# Reading the interface of a minibinder for a SprT-like protein

The target is a SprT-like domain-containing protein from a Planctomycetota bacterium, and the sequence used here may be just one domain of it. Its site combines hydrophobic helical surface with short strands and loops, bordered by charged side chains.

Target sequence: MAQESPLDRERGNIAALLRDWPPGHIERLIQEQLFRWGAESLAEQLNWCWNPRLRTTIGRALLEEGLLELNPLLLGRHPEEMRGVVIHELAHLVVTARHGLRVAPHGAEWKNLMRLAGESTSATHNLNVDGLRASRRRRRRRRTVRIAGITWRRPRKK

Starting binder, 63 residues: MPLDPNTFEYWVELYKNISAEEMIEAVAALLAGKKLPPRPKRKPVAGKWVDVGAPADDEDEDQ

The predicted pose of the binder on its target:
């Protein structure tokens, strides 16, 4: 049975993705969503790029760097997720810019932005990750280090 | 103005403007089990907060 090779299908998916989402389209989406959140002044502090090294992570926010990364393989398989993923990760960057790194990533602040965007507040997705099994270590390693010289804030737990 | 190819900013611009052919080559290498060069870390600016957690690229290189 002659079948399209897995790589041939991925090539087609990626080619279509990059054709449908040139940089100008992605940047327009980001600028429009920042405007809707009243966060348009953040546009020059944020950036985005594709990252083909992402495996089962469809997109991510690098909070200290202000960078939104997109997985071209997974988004090529699920191009309908492009808008939601961009908005999901952008919301993390906006929460960090507004509230710092001490708020929960999928907490009330993030959920509020997602509701305002008309997007799901679920942190999970159901995507085809065949051949892309990911390391789970990444999920534990988002840490914040503050440069010393400032007195510690009062503990938040009472 | 020339970007140093070993900088974070160069990598971001490279992968923002990557052609479909170049992206497909990178993905094909990954699917074949090859490892791609990691993204350079952003140099810290003196007196700024820095996130010293694991680099995102290193976390995603696990097979």
């Amino acid at each position: 049975m002659a079948q399209e090779s897995p790589l041939d299908r991925e090539r087609g998916n990626i080619a279509a993705l990059l054709r449908d989402w040139p940089p100008g389209h992605i940047e327009r989406l980001i600028q429009e969503q920042l405007f809707r959140w009243g966060a348009e002044s953040l546009a020059e502090q944020l950036n985005w790029c594709w990252n083909p090294r992402l495996r089962t992570t469809i997109g991510r926010a690098l909070l200290e760097e202000g960078l939104l990364e997109l997985n071209p393989l997974l988004l090529g398989r699920h191009p309908e997720e492009m808008r939601g993923v961009v908005i999901h990760e952008l919301a993390h960057l906006v929460v960090t810019a507004r509230h710092g790194l001490r708020v929960a990533p999928h907490g009330a602040e993030w959920k509020n932005l997602m509701r305002l965007a008309g997007e799901s507040t679920s942190a999970t997705h159901n995507l085809n990750v065949d051949g892309l099994r990911a390391s789970r270590r990444r999920r534990r390693r988002r840490r914040t280090v503050r440069i010393a010289g400032i007195t510690w804030r009062r503990p938040r737990k009472k | 103005m020339p970007l140093d190819p070993n900088t974070f900013e160069y990598w971001v611009e490279l992968y923002k403007n990557i052609s479909a052919e170049e992206m497909i080559e990178a993905v094909a290498a990954l699917l074949a089990g090859k490892k791609l060069p990691p993204r350079p870390k952003r140099k810290p600016v003196a007196g700024k907060w820095v996130d010293v957690g694991a680099p995102a690229d290193d976390e995603d290189e696990d097979q």

At the start, the binder's helix 1 lies along the target's N47 to P52, while helix 2 covers target residues including I14, L18 and L73. Further along the binder, R39 and R42 meet the target around E65.

All structures and effects here are computed, with each verdict coming from a prediction model's interface score and none from an assay.

## Helix 1 and the binder's strands

The first mutant carries Y15S, in helix 1, and is superior by the score. The binder's tyrosine rested against the target's P52 and shared a backbone hydrogen bond with W50, whereas serine only grazes C49 and W50. The pose shifts, bringing binder F8 to target N47 and letting binder R42 hydrogen bond to the backbone of Q45. The gain may come from this reseating, since serine itself contributes little contact. Y15S is carried forward.

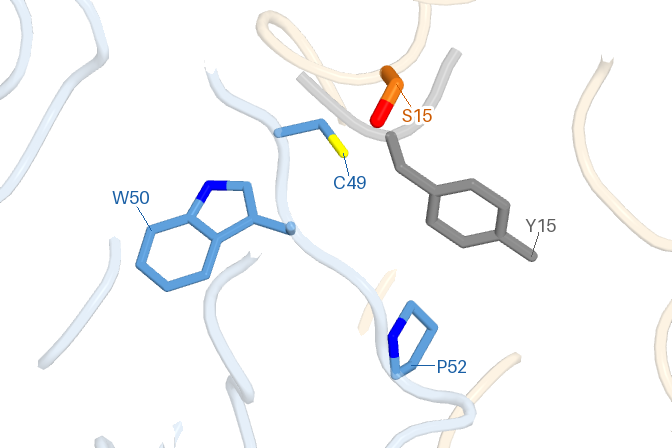
Y15S beside the target's C49, W50 and P52, with the old side chain in gray, the new one in orange and target residues in blue. The close-ups each come from a single predicted structure, whose polar contacts are dashed; the description keeps to bonds found in a majority of the models.

V12A/R42L/D51N, spanning helix 1 and both strands, is far inferior by the score. The model finds no placement it can trust. Binder V12 and D51 had only marginal contacts, but R42 hydrogen bonded to the backbone of the target's Q45, E65 and G66. Leucine has no polar side chain to offer there, making R42L a plausible cause, though the edits are not tested separately.

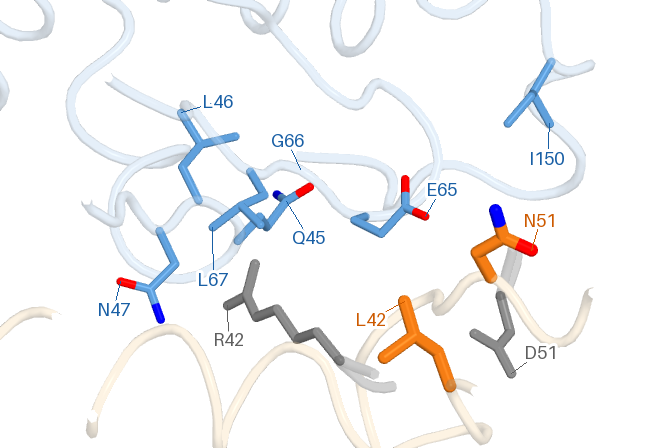
D51N and R42L, with target residues including Q45, E65 and G66.

P44W, in strand 1, gives a mutant that is superior by the score. Proline hardly reached the target's E64, while the broad tryptophan ring lies against Q45. The pose moves again: binder V12 settles on target C49, S15 hydrogen bonds to the backbone of W50, and K41 meets E65, although binder W11 and W49 give up some packing. Both the added surface and the new seating may help. This becomes the best design so far.

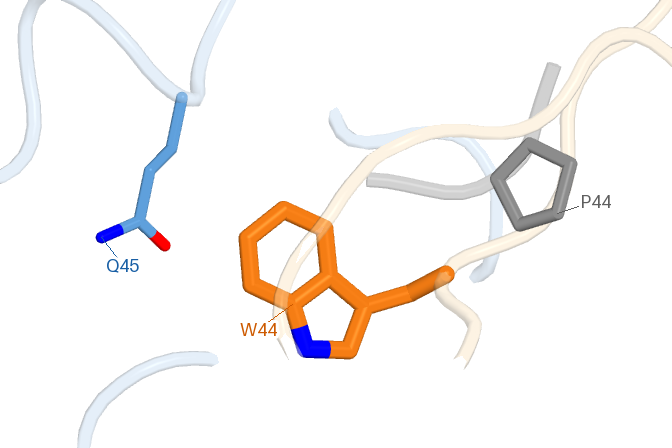
P44W next to the target's Q45, with the old binder laid onto the new pose.

## Where the helices meet the target

With E25Q, in helix 2, the score is essentially unchanged. Neither glutamate nor glutamine holds a lasting contact with the target, so the charge seems unimportant at this stage. The pose shifts, but the edit is not kept.

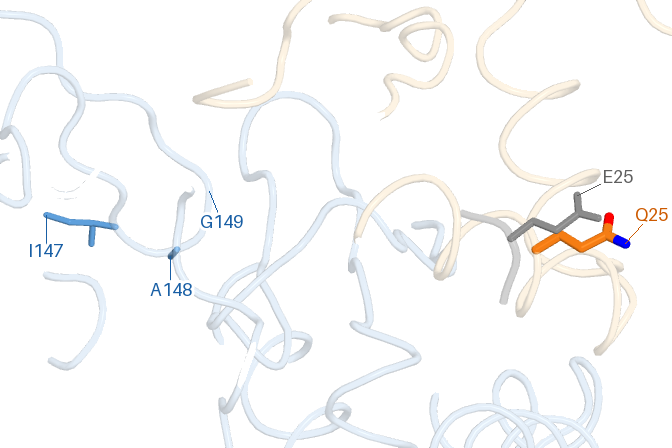
E25Q with the target's I147, A148 and G149.

S15Y/E22D/A26I comes out superior by the score. In place of serine's hydrogen bond to the backbone of target W50, the restored tyrosine contacts C49, P52 and W152 and hydrogen bonds to R53. Binder D22 touches target A148, where glutamate had no steady partner. Alanine 26 only brushed the target's P52, but isoleucine fits against P52, A148 and W152, and binder E25 now reaches I147.

The larger side chains appear to join the P52 patch to the target's C-terminal strands. No edit can take sole credit, but tyrosine's different surroundings may explain why it is acceptable now when removing it helped earlier. All three edits enter the best design so far.

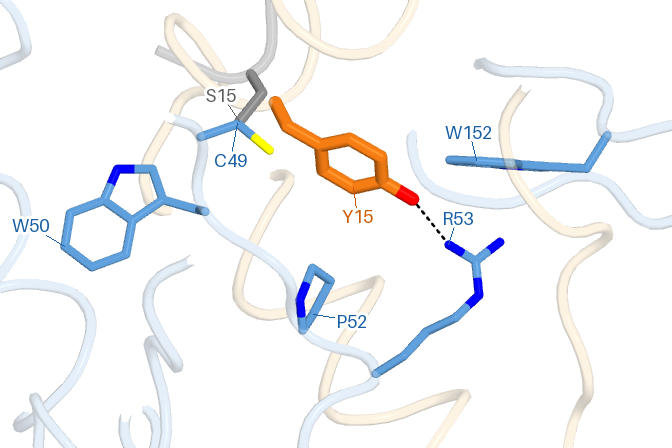
S15Y among the target's C49, W50, P52, R53 and W152.

Y15W is neither superior nor inferior by the score. Tryptophan keeps the contacts with target C49 and P52 but lacks tyrosine's contact with W152 and its hydrogen bond to R53. Those extras therefore look dispensable, at least with another aromatic ring in place. Tyrosine stays.

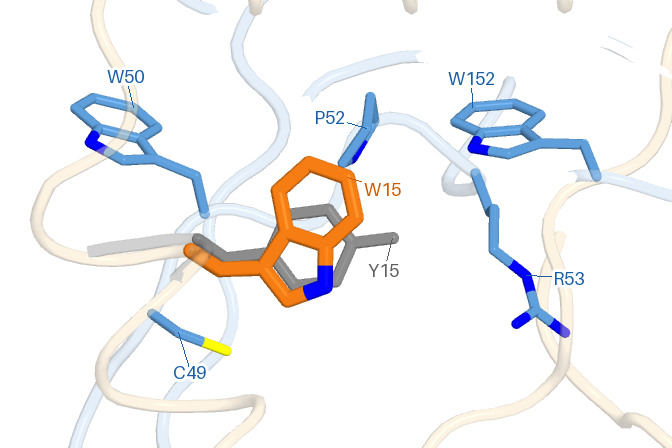
Y15W with the target's C49, P52, R53 and W152.

The D22V mutant also scores about level with the best design so far. Aspartate sat against the target's A148, and valine only skims A148 and I150. This helix 2 position seems to need neither the charge nor the close contact, and D22 is retained.

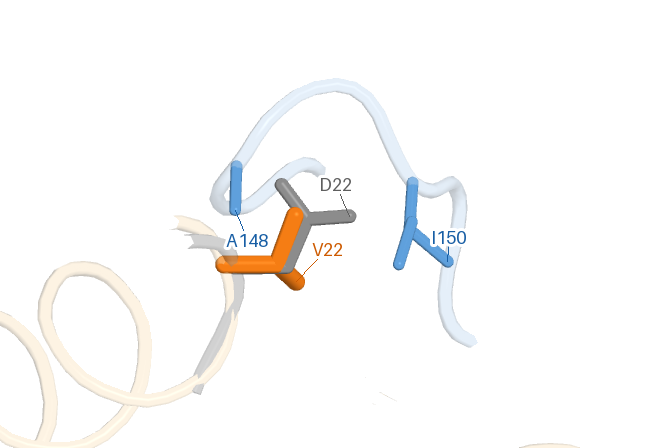
D22V near the target's A148 and I150.

Combining F8R/D22G/I24V makes the design far inferior by the score. Binder F8 lay against target E65 and L67; arginine forms a salt bridge with E65 but leaves L67. Glycine 22 loses A148, while valine 24 keeps isoleucine's partners, target R11 and I14, and adds A15. The pose shifts, and binder W11 and Y15 both part from W152. Lost hydrophobic cover at position 8 could be responsible, as could glycine loosening helix 2, but this mutant cannot distinguish them.

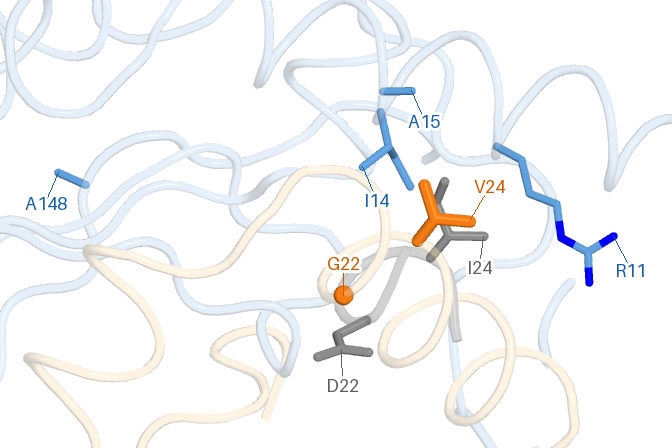
I24V and D22G with the target's R11, I14, A15 and A148.

## The acidic tail

E61W, in the binder's C-terminal loop, leaves the score about where it was. Glutamate was at the edge of contact with target R138, whereas tryptophan spreads over R53, L54 and R55. Binder D62 also gains a hydrogen bond to target N51. The contacts do not explain why this brings no benefit, and the edit is dropped.

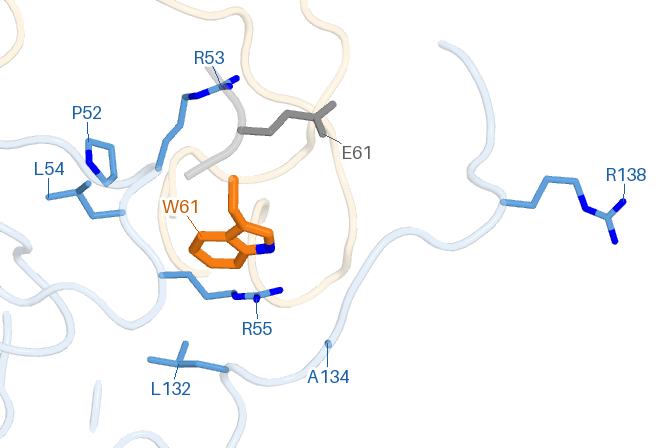
E61W with target residues including R53, L54, R55 and R138.

For D58E, the score shows no real difference. The binder's aspartate formed a salt bridge with target R141, which the longer glutamate scarcely touches. An exposed ion pair competes with water and often contributes little, which may be the case here. D58 stays.

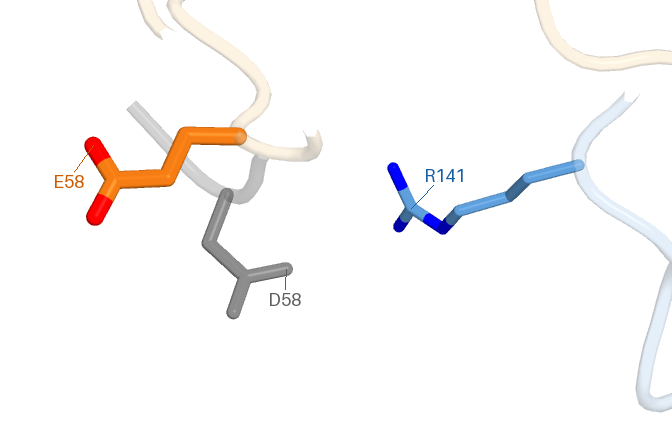
D58E beside the target's R141.

## Around the target's W48, C49 and P52

By the score, L14M/Y15L/W44S is inferior to the best design so far. Methionine 14 preserves leucine's contact with target I150. Leucine 15 keeps C49 but not tyrosine's contacts with P52, R53 and W152. Serine 44 trades packing on target Q45 for a backbone hydrogen bond with E64, and binder R42 loses its bond to Q45. Removing both aromatic rings probably thins the interface, though the share of each edit is unknown. None is kept.

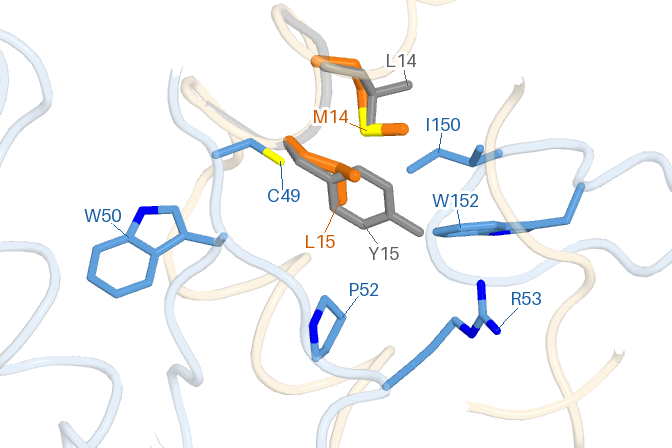
Y15L and L14M with the target's C49, P52, R53, I150 and W152.

A20P, in helix 2, makes no appreciable difference to the score. Proline touches the target's A15 and L18 just as alanine did. It often disrupts helices, but is usually accommodated near their start, which may be why it is tolerated here. The design keeps alanine.

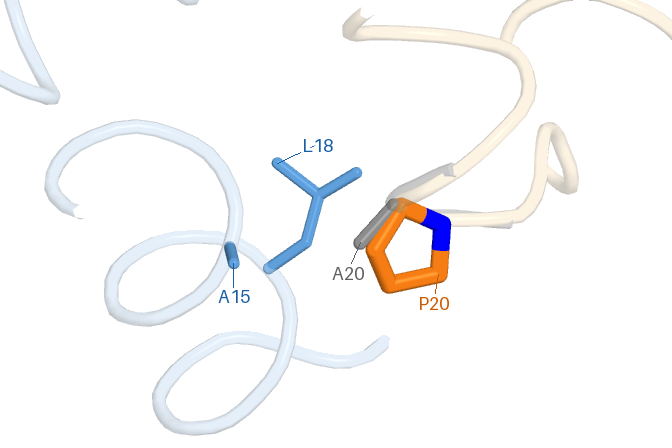
A20P against the target's A15 and L18.

The mutant Y15A/R39N/K41P is far inferior by the score. Of tyrosine's partners on the target, alanine retains only C49. Binder R39 formed salt bridges with target E65 and E69, while asparagine merely brushes R53, and proline 41 gives up lysine's contact with E65. The pose shifts, and binder I26 leaves W152. Since a small residue at 15 was acceptable earlier, the loss of positive charge beside the target's glutamates is a reasonable suspect, but these edits are not isolated either.

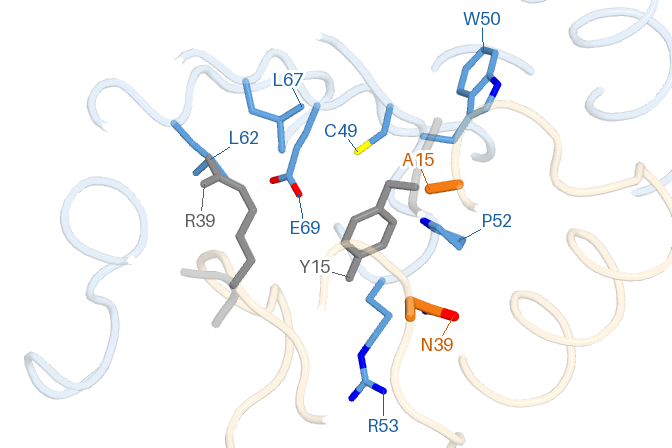
Y15A and R39N with target residues including C49, P52, R53 and E69.

## The edges of the site

The score is much the same with A54S, in the binder's loop after strand 2. Serine makes fuller contact with the target's P155 than alanine did, but so small a change at the periphery apparently adds little. It is not carried forward.

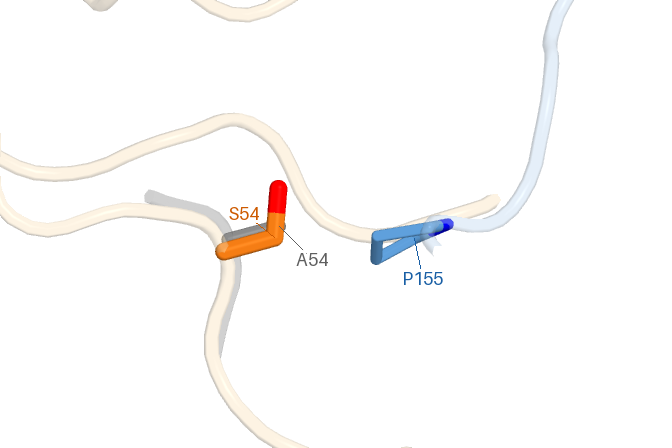
A54S next to the target's P155.

K16Y, in helix 1, proves far inferior by the score. The binder's lysine formed a salt bridge with target E27, hydrogen bonded to N47 and lay along W48. Tyrosine keeps W48 and reaches P23, P155 and R156, but loses those polar bonds. The pose shifts, pulling binder V12 and Y15 off C49 and binder W11 off W152. As this edit comes alone, it gives good reason to infer that lysine's charge and slender shape help position helix 1. K16 stays.

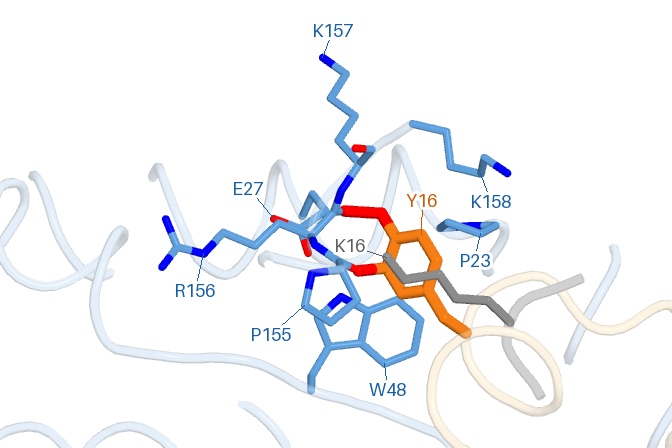
K16Y with target residues including P23, E27, W48, P155 and R156, with the old binder laid onto the new pose.

E25L scores on a par with the best design so far and is set aside. By now the binder's glutamate rests against target I147 and A148 and hydrogen bonds to the backbone of A148, while leucine finds no lasting partner. Together with E25Q, this suggests that position 25 contributes little even when it touches the target.

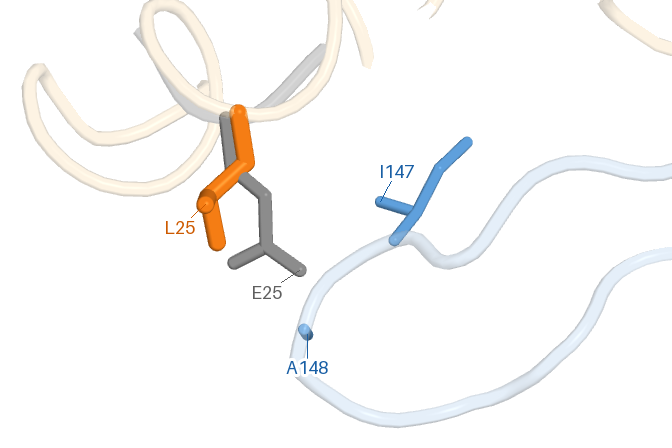
E25L near the target's I147 and A148.

## The whole complex

The overall best design is the one reached with S15Y/E22D/A26I. It differs from the start by E22D/A26I/P44W, position 15 having returned to tyrosine. It is far superior to the start by the score, and its interface is predicted with confidence.

Final binder: MPLDPNTFEYWVELYKNISAEDMIEIVAALLAGKKLPPRPKRKWVAGKWVDVGAPADDEDEDQ

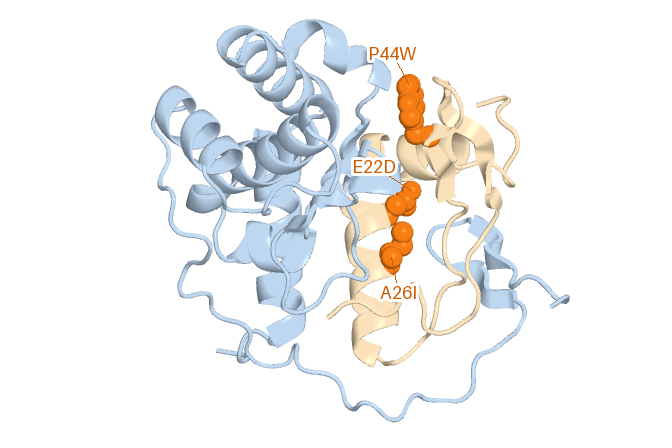
The final complex, with the target in pale blue, the binder in pale orange and side chains that differ from the start as orange spheres.

## What this target wants

The predictions favor hydrophobic coverage across the target's C49, P52 and W152. Binder I26 and an aromatic residue at 15, either tyrosine or tryptophan, supply it, although the preference at 15 depends on the surrounding design. Binder F8 and V12 cover target L67, and the unedited M23 and V27 meet the target's helices around I14. At binder position 44, tryptophan against target Q45 is favored over proline.

The predictions also favor well-placed positive side chains. Binder K16, paired with target E27 and N47, has the clearest support. Binder R39 beside target E65 and E69, and R42 against the backbone around E65, look worth preserving, though the evidence comes from combined edits.

Binder positions 20, 22, 25, 54, 58 and 61 tolerate the single edits tried, without gain. The changes to avoid are tyrosine at 16 and combinations that strip aromatic packing or the basic residues facing the target's glutamates. Extra contact at the rim alone is not predicted to strengthen binding.